# Mutational analysis of a minibinder against protease production enhancer protein

The target was the protease production enhancer protein from Alphaproteobacteria.

Target sequence: MTAFLIVDDHPLFREALQSAIHRDYPDAVIEEAGSIDLAHEKLASGLDVDLALVDLSMPDTQGFDGLLRLRTAFPRLPLAVVSAMEDPRIVREALTYGIAGFIPKSSRREELGKAIGDIMAGLVYVPEGIEAAEPADQTRTDLVTKLKTLTPQQMRVLQMLRQGLLNKQIAYELGVGETTVKAHVSEILRKLGVYSRTQAVIEAGRIDFSEVLGEDAKA

Starting binder sequence: SQRERNARIHRKVAKLLPILEKAVRATGDPKVVRILERYKAEAPKMPADDAEKHTEDTINFLQEVQQ

Co-folded model of the target and the binder:
Amino acid sequence: MTAFLIVDDHPLFREALQSAIHRDYPDAVIEEAGSIDLAHEKLASGLDVDLALVDLSMPDTQGFDGLLRLRTAFPRLPLAVVSAMEDPRIVREALTYGIAGFIPKSSRREELGKAIGDIMAGLVYVPEGIEAAEPADQTRTDLVTKLKTLTPQQMRVLQMLRQGLLNKQIAYELGVGETTVKAHVSEILRKLGVYSRTQAVIEAGRIDFSEVLGEDAKA
Amino acid sequence: SQRERNARIHRKVAKLLPILEKAVRATGDPKVVRILERYKAEAPKMPADDAEKHTEDTINFLQEVQQ
């Protein structure tokens, strides 16, 4: 059972988004919050969702402060932005806060469904033409140290995430329930000090590239 | 001139409401239609820029996802 939280101050848009999500995810449970304060209250009281879809244009927020408030308070909750702001600089800035994706309100049905599917699989969704690159070369030694804290099972889960396996597929491979896989993913993210599954995979991949780039700098 | 700008925007929104209604009814979802009827009553009372943005964003969203 997949559960979402929609955080948007516009009731008609929230219902329109919920209706569109249900076309591709008919069994999804969708919770709503009309403000960042209400979203925070619901999450703090124990609301259990797999993804929060957060608008940037909220009446009681400025810029990214509402998004950052939720990011800081609930570090294991994946956040995706849904916004009419498509300026690449806004998208890149939002991505620096470790969100799971940026979904334009102009997205077509196939793009919306793909975006949610990618995010639920642990990928970071970005609009076409936007690079989701993160500058992590100065933290390579720190990340290697954090990777050493993973148990053998946690390293196996991380490898399956790198292969693109969904939580259900990982659960099947391990012979456990999806809730157990979510717990493994959450602990991996905590140990690596990252906010998304995709961020962890990207950071791990960059370690190998930094060694190669050092040797190939003479081009 | 700000009052004139706001009045112009609210007239634009009023012209957009039938387009929004067509898009909402195309969803086939009675919950969305019910919320639309409330929105139509509230939109003239909103700040003009909010009414314009919310109406246009919702039209664009619904038209794109209902191909």
């Amino acid at each position: 059972m997949t559960a979402f939280l929609i955080v948007d101050d516009h009731p008609l848009f929230r219902e329109a988004l919920q209706s569109a999500i249900h076309r591709d995810y008919p069994d999804a449970v969708i919770e709503e919050a009309g403000s960042i304060d209400l979203a925070h209250e619901k999450l703090a009281s124990g609301l259990d969702v797999d993804l929060a879809l957060v608008d940037l244009s909220m009446p009681d927020t400025q810029g990214f402060d509402g998004l950052l408030r939720l990011r800081t308070a609930f570090p294991r909750l994946p956040l995706a932005v849904v916004s009419a702001m498509e300026d690449p600089r806004i998208v890149r800035e939002a991505l620096t806060y470790g969100i799971a994706g940026f979904i334009p309100k102009s997205s077509r049905r196939e793009e919306l469904g793909k975006a949610i599917g990618d995010i639920m699989a642990g990928l970071v969704y970005v609009p076409e033409g936007i690079e989701a690159a993160e500058p992590a070369d100065q933290t390579r030694t720190d990340l290697v140290t954090k990777l050493k804290t993973l148990t053998p099972q946690q390293m196996r889960v991380l490898q399956m995430l790198r292969q693109g396996l969904l939580n259900k597929q990982i659960a099947y491979e391990l012979g456990v329930g999806e809730t157990t896989v979510k717990a493994h993913v959450s602990e991996i993210l905590r140990k690596l000090g990252v906010y998304s599954r995709t961020q962890a995979v990207i950071e791990a991949g960059r370690i190998d590239f930094s060694e190669v780039l050092g040797e190939d700098a003479k081009a | 001139s700000q009052r004139e700008r706001n009045a112009r925007i609210h007239r634009k929104v009023a012209k957009l409401l039938p387009i929004l209604e067509k898009a909402v009814r195309a969803t086939g979802d009675p919950k969305v239609v019910r919320i639309l009827e409330r929105y139509k009553a509230e939109a003239p009372k909103m700040p003009a820029d909010d009414a314009e943005k919310h109406t246009e964003d919702t039209i664009n969203f619904l038209q794109e996802v209902q191909q």

Nothing was measured experimentally: all structures and effects on binding were computed predictions.

## The third helix and the target's Lys105–Arg108 loop

The first trial evaluated the binder mutations Leu20→Met/Asp57→Asn/Glu64→Gln. This variant was predicted to bind more weakly than the template, meaning the best design so far, here the starting sequence. Leu20 had rested against target Leu12, Asp57 had grazed target Ala84 and Lys105, and Glu64 had formed a salt bridge with target Arg108. Neutralizing that bridge may have contributed, but the variant could not be placed reliably on the target.

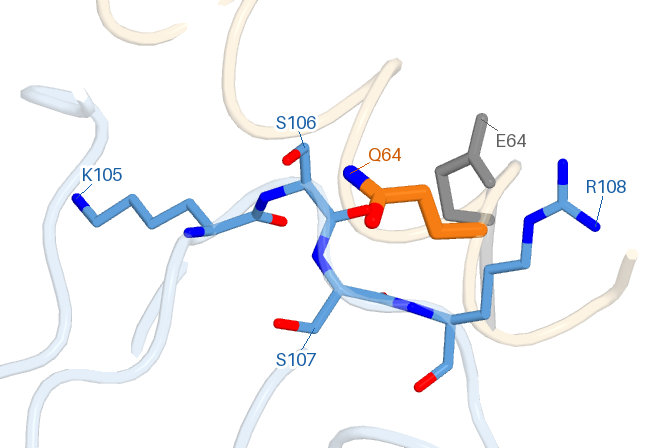
Glu64→Gln is overlaid on the template's pose, with the old side chain gray, the new one orange and target residues Lys105 to Arg108 blue. Throughout, dashed lines are the polar contacts of just the one model drawn; the description keeps to bonds found in a majority of the models.

The Leu36→Tyr/Asp57→Thr/Glu64→Asn variant's predicted affinity increased greatly, and it became the template. Tyr36 kept the leucine's contact with target Leu12, while Thr57 settled against target Lys105. Asn64 gave up the salt bridge but hydrogen-bonded to the backbone of target Ser106, and its own backbone bonded to that of target Arg109. Binder Lys53 also gained a hydrogen bond to the backbone of target Ser57. This closer fit may have outweighed a new like-charge approach between binder Asp29 and target Glu15, although no single mutation could be credited.

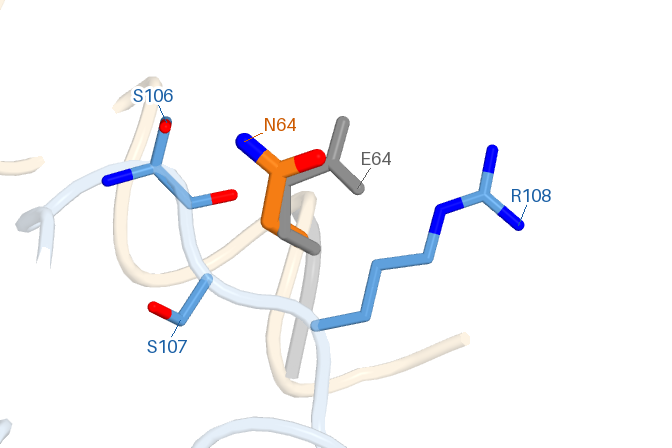
Glu64→Asn is shown beside target Ser106, Ser107 and Arg108.

Relative to the template, His54→Lys/Thr58→Leu/Asn64→Phe seemed in the model to strongly disfavor complex formation. His54 had lain against target His10, Thr58 had hydrogen-bonded to the same histidine, and Asn64 had bonded to the target backbone. No dependable complex emerged. Leucine and phenylalanine offer no side-chain hydrogen bonds, and their added bulk may have crowded these sites.

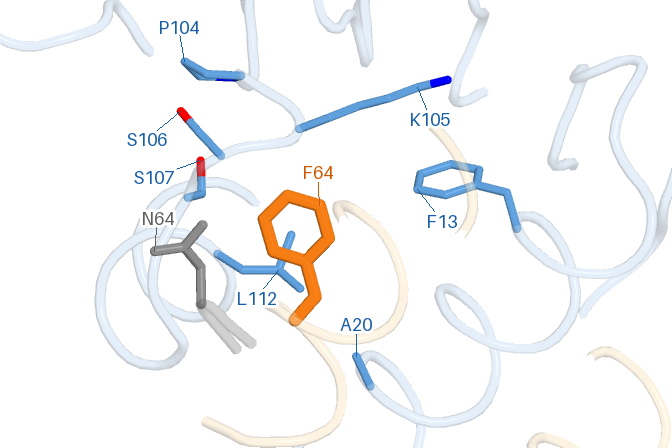
Asn64→Phe is overlaid on the template's pose near target Lys105, Ser106 and Ser107.

Given Asp29→Gln/Asn60→Asp/Phe61→His, the variant was expected to fall far short of the template in binding. Asp29 had hydrogen-bonded to target Ser19, and Asn60 had touched target Ser106. Phe61 had occupied a largely hydrophobic pocket formed by target Phe13, Ala16, Leu17, Ala20, Lys105 and Leu112. A polar histidine would plausibly suit that pocket poorly, but the variant's position was uncertain and the mutations were not separated.

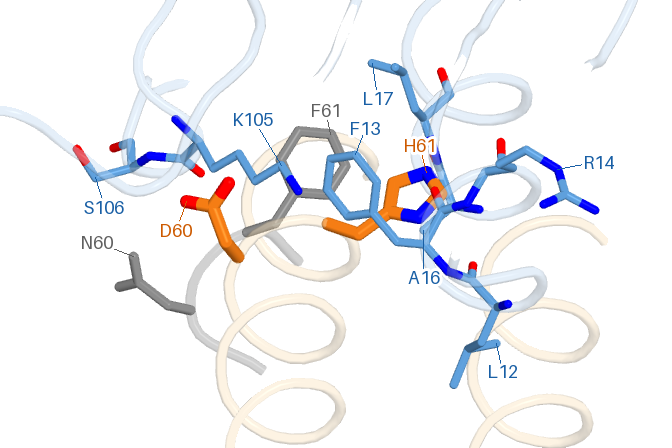
Phe61→His and Asn60→Asp are overlaid on the template's pose near target Phe13, Ala16, Leu17, Lys105 and Ser106.

## From target Asp9 to the hydrophobic pocket

Asp50→Leu made the predicted interaction stronger than the template's, and was carried forward. Asp50 had made no lasting target contact, and Leu50 only brushed target Asp9 and Pro59. Its neighbors changed more: binder Lys53 gained a salt bridge with target Asp9 and packed against target Ser57, while binder His54 hydrogen-bonded to Asp9. Removing a negative charge near that acidic residue may have allowed these contacts. The improvement came despite the loss of Asn64's hydrogen bonds to the target backbone.

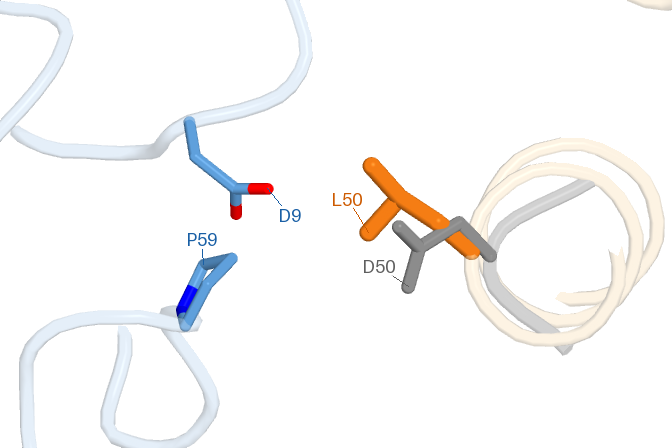
Asp50→Leu is shown with target Asp9 and Pro59.

The next trial evaluated Phe61→Tyr. This binder was predicted to bind far more weakly than the template. Phenylalanine had filled the pocket around target Phe13 and Leu17, whereas tyrosine yielded no credible binding arrangement. Because only a hydroxyl group had been added, the result suggested that the pocket lacked either room or a hydrogen-bonding partner for it.

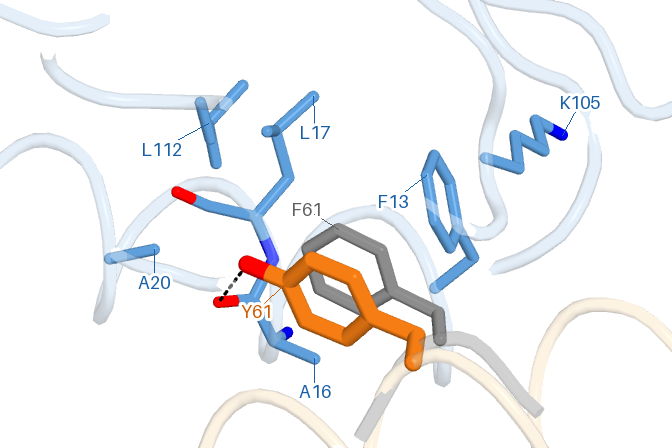
Phe61→Tyr is shown among target Phe13, Ala16, Leu17, Ala20, Lys105 and Leu112.

The Thr57→Asp variant's computed affinity was roughly maintained, so the template kept threonine. The restored aspartate still lay against target Lys105 and added a salt bridge to it. However, binder Lys53 lost its bridge to target Asp9 and came close to the like-charged Lys105, perhaps cancelling the benefit. The reversion also suggested that Thr57 was not essential to the earlier gain.

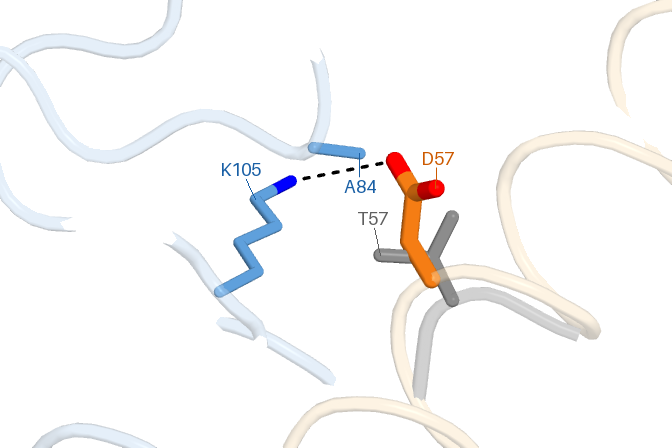
Thr57→Asp is shown with target Ala84 and Lys105.

## The rim of the pocket and the flanking contacts

Compared with the template, Asp29→Leu/Thr58→Tyr/Val65→Asn appeared to sharply disfavor the modelled complex. Leucine could not preserve Asp29's hydrogen bond to target Ser19, and tyrosine put a large ring where Thr58 had fitted against target His10 and Leu12. Val65 had only skimmed the pocket's rim, near target Ala20 and Leu112. With no trustworthy structure for the variant, the cause remained open.

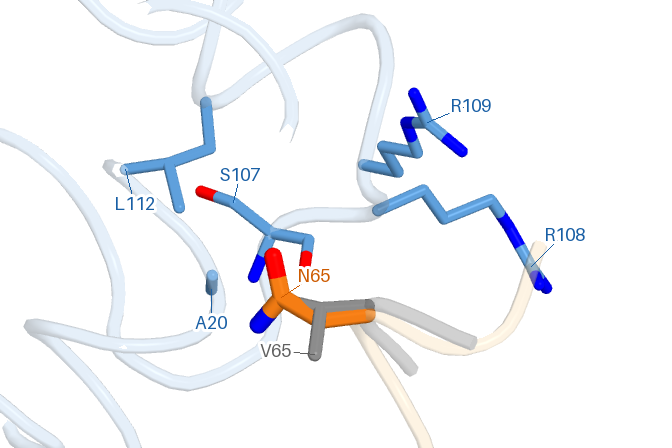
Val65→Asn is overlaid on the template's pose near target Ala20, Arg108, Arg109 and Leu112.

With Leu20→Met/Lys31→Arg/Phe61→Val, binding was expected to fall well below the template's. Leu20 had contacted target Leu12, and Lys31 had formed a salt bridge with target Glu15, which arginine could in principle retain. Valine would leave much of Phe61's pocket empty, making it a plausible cause, although it was not tested alone and the complex was poorly defined.

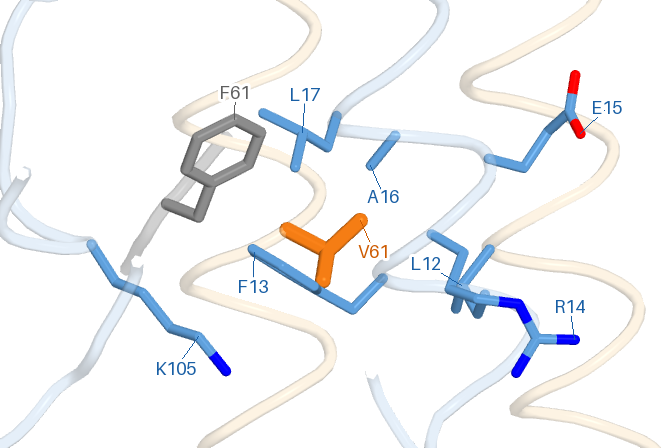
Phe61→Val is overlaid on the template's pose near target Phe13, Ala16, Leu17 and Lys105.

Relative to the template, Asn64→Trp made the predicted interaction much weaker. Asparagine had sat against target Ser106, whereas the tryptophan variant found no convincing placement. This single mutation, consistent with the earlier variant containing Phe64, suggested that the polar target loop accommodated large aromatic side chains poorly.

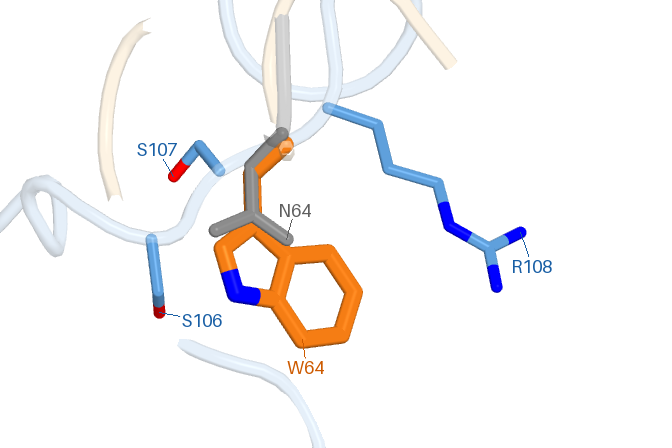
Asn64→Trp is shown beside target Ser106, Ser107 and Arg108.

## Target His10, Leu12 and the adjoining surface

The combination Asn6→Asp/Tyr39→His/Lys53→Tyr was evaluated next, and was predicted to bind more weakly than the template. Position 6 made no persistent target contact in either form. His39 kept the tyrosine's contact with target Leu12 but not with His10. Tyr53 only grazed the target, forfeiting the salt bridge to Asp9 and the hydrogen bond to the Ser57 backbone, and binder Thr57 no longer packed against target Lys105. These losses together probably accounted for the decline.

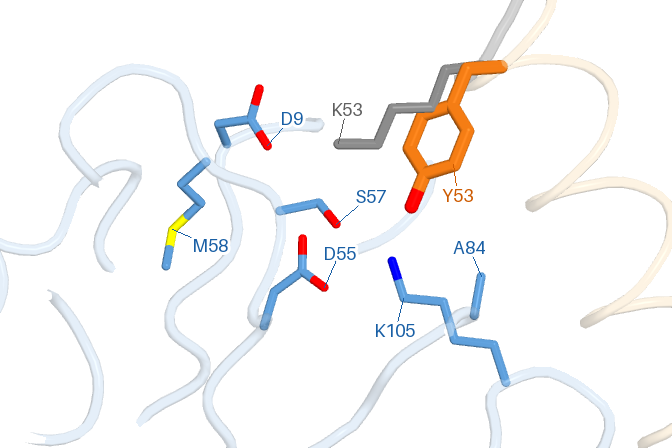
Lys53→Tyr is shown with target Asp9, Ser57, Ala84 and Lys105.

The Thr58→Asp variant's predicted affinity decreased steeply. Threonine had hydrogen-bonded to target His10 while touching Leu12, and no reliable complex was obtained with aspartate. Since the two side chains are similar in size, the likelier difficulty was a charge placed against the hydrophobic leucine.

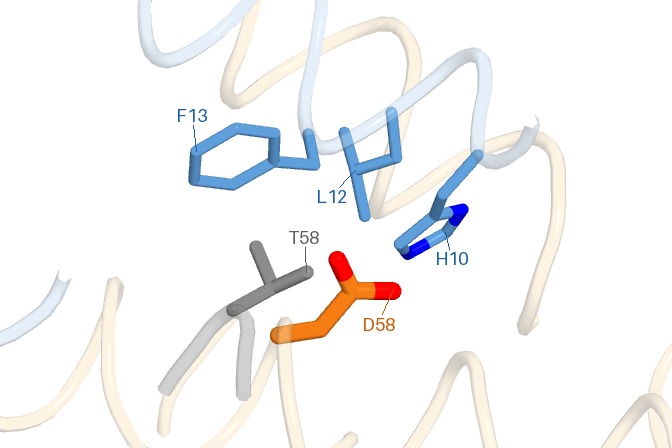
Thr58→Asp is overlaid on the template's pose near target His10, Leu12 and Phe13.

Relative to the template, Tyr39→Phe/Leu62→Met/Asn64→Ser seemed to disfavor complex formation in the prediction. Phe39 retained contact with target His10 but lost Leu12, and binder Asp29 no longer packed against target Ser19. Met62 preserved the leucine's contact with target Ala16, while Ser64 gained a hydrogen bond to the backbone of target Ser106 and binder Val65 met target Arg109. These mixed changes did not clearly explain the result.

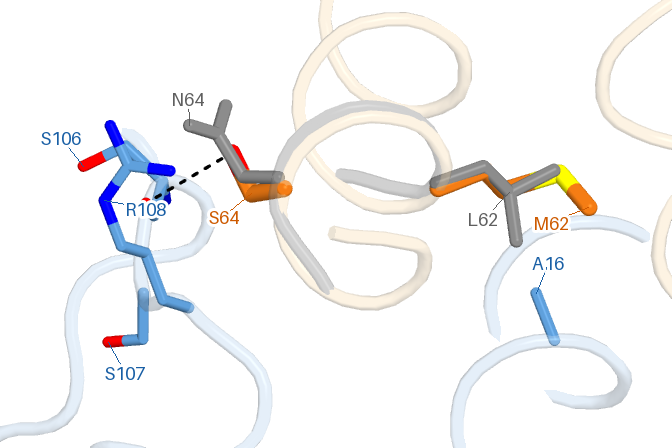
Asn64→Ser and Leu62→Met are shown with target Ala16, Ser106, Ser107 and Arg108.

Given Asn60→Asp/Phe61→Ile/Val65→Met, the variant was expected to bind far less well than the template. Asn60 and Val65 had made only glancing contacts, whereas Phe61 had been lodged in the pocket. The variant's orientation could not be established, but its outcome was consistent with hydrophobicity alone being insufficient at position 61, since branched isoleucine cannot reproduce a flat ring.

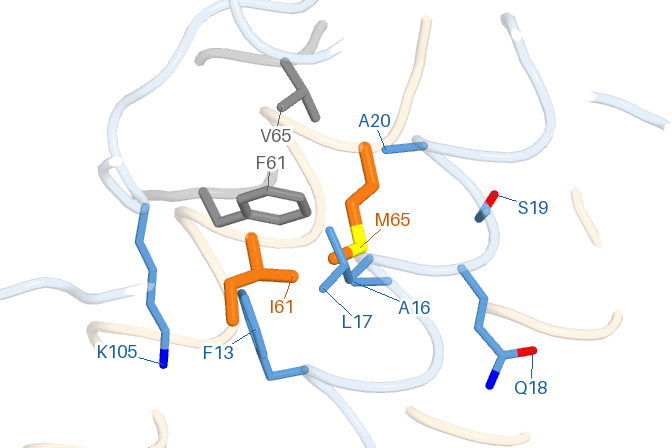
Phe61→Ile and Val65→Met are overlaid on the template's pose near target Phe13, Ala16, Leu17 and Ala20.

Ile35→Ser/Thr58→Ala/Gln67→Met made the computed interaction stronger than the template's, and the variant replaced it. Ser35 stayed against target Leu12 and Glu15 but lost Pro11. Ala58 gave up the hydrogen bond to target His10, and Met67 only brushed target Arg108, against which glutamine had packed. The salt bridges from binder Lys31 and Lys53 also disappeared. Relief of the repulsion between binder Asp29 and target Glu15 may have helped, but the contacts largely left the gain unexplained.

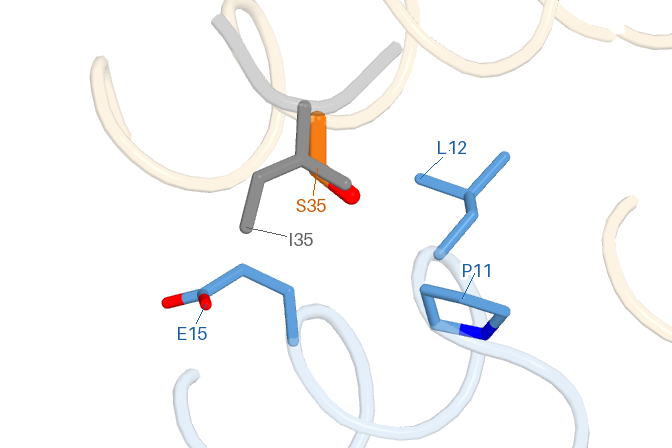
Ile35→Ser is shown with target Pro11, Leu12 and Glu15.

## The interface as a whole

The best design carried Ile35→Ser/Leu36→Tyr/Asp50→Leu/Asp57→Thr/Thr58→Ala/Glu64→Asn/Gln67→Met. It was predicted to bind far better than the starting design, through a confidently modelled interface.

Final binder sequence: SQRERNARIHRKVAKLLPILEKAVRATGDPKVVRSYERYKAEAPKMPADLAEKHTETAINFLQNVQM

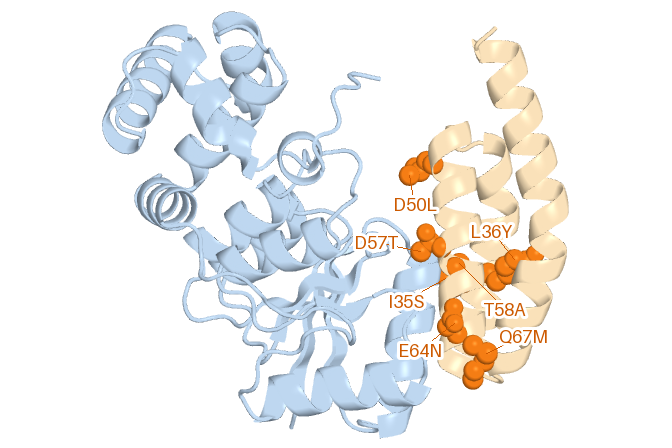
The final complex is shown with the target pale blue, the binder pale orange and side chains differing from the start as orange spheres.

Above all, the predictions favored phenylalanine at binder position 61, in the pocket around target Phe13 and Leu17. Every variant replacing it fared far worse, although only tyrosine was tested alone. They also favored a largely hydrophobic surround for target Leu12, including binder Leu20, Tyr36 and Tyr39. Near target Asp9, the preferred arrangement was leucine rather than aspartate at binder position 50, with Lys53 and His54 available for polar contacts. At the edge, binder Asp29 retained its hydrogen bond to target Ser19.

Position 58 was best kept small and uncharged, as alanine or threonine, and position 64 suited a compact polar asparagine beside target Ser106. Position 57 accepted threonine or aspartate. The predictions argued against charge, and probably bulk, at position 58 and against large aromatics at position 64. They gave little reason to pursue salt bridges for their own sake, since the best design did without them.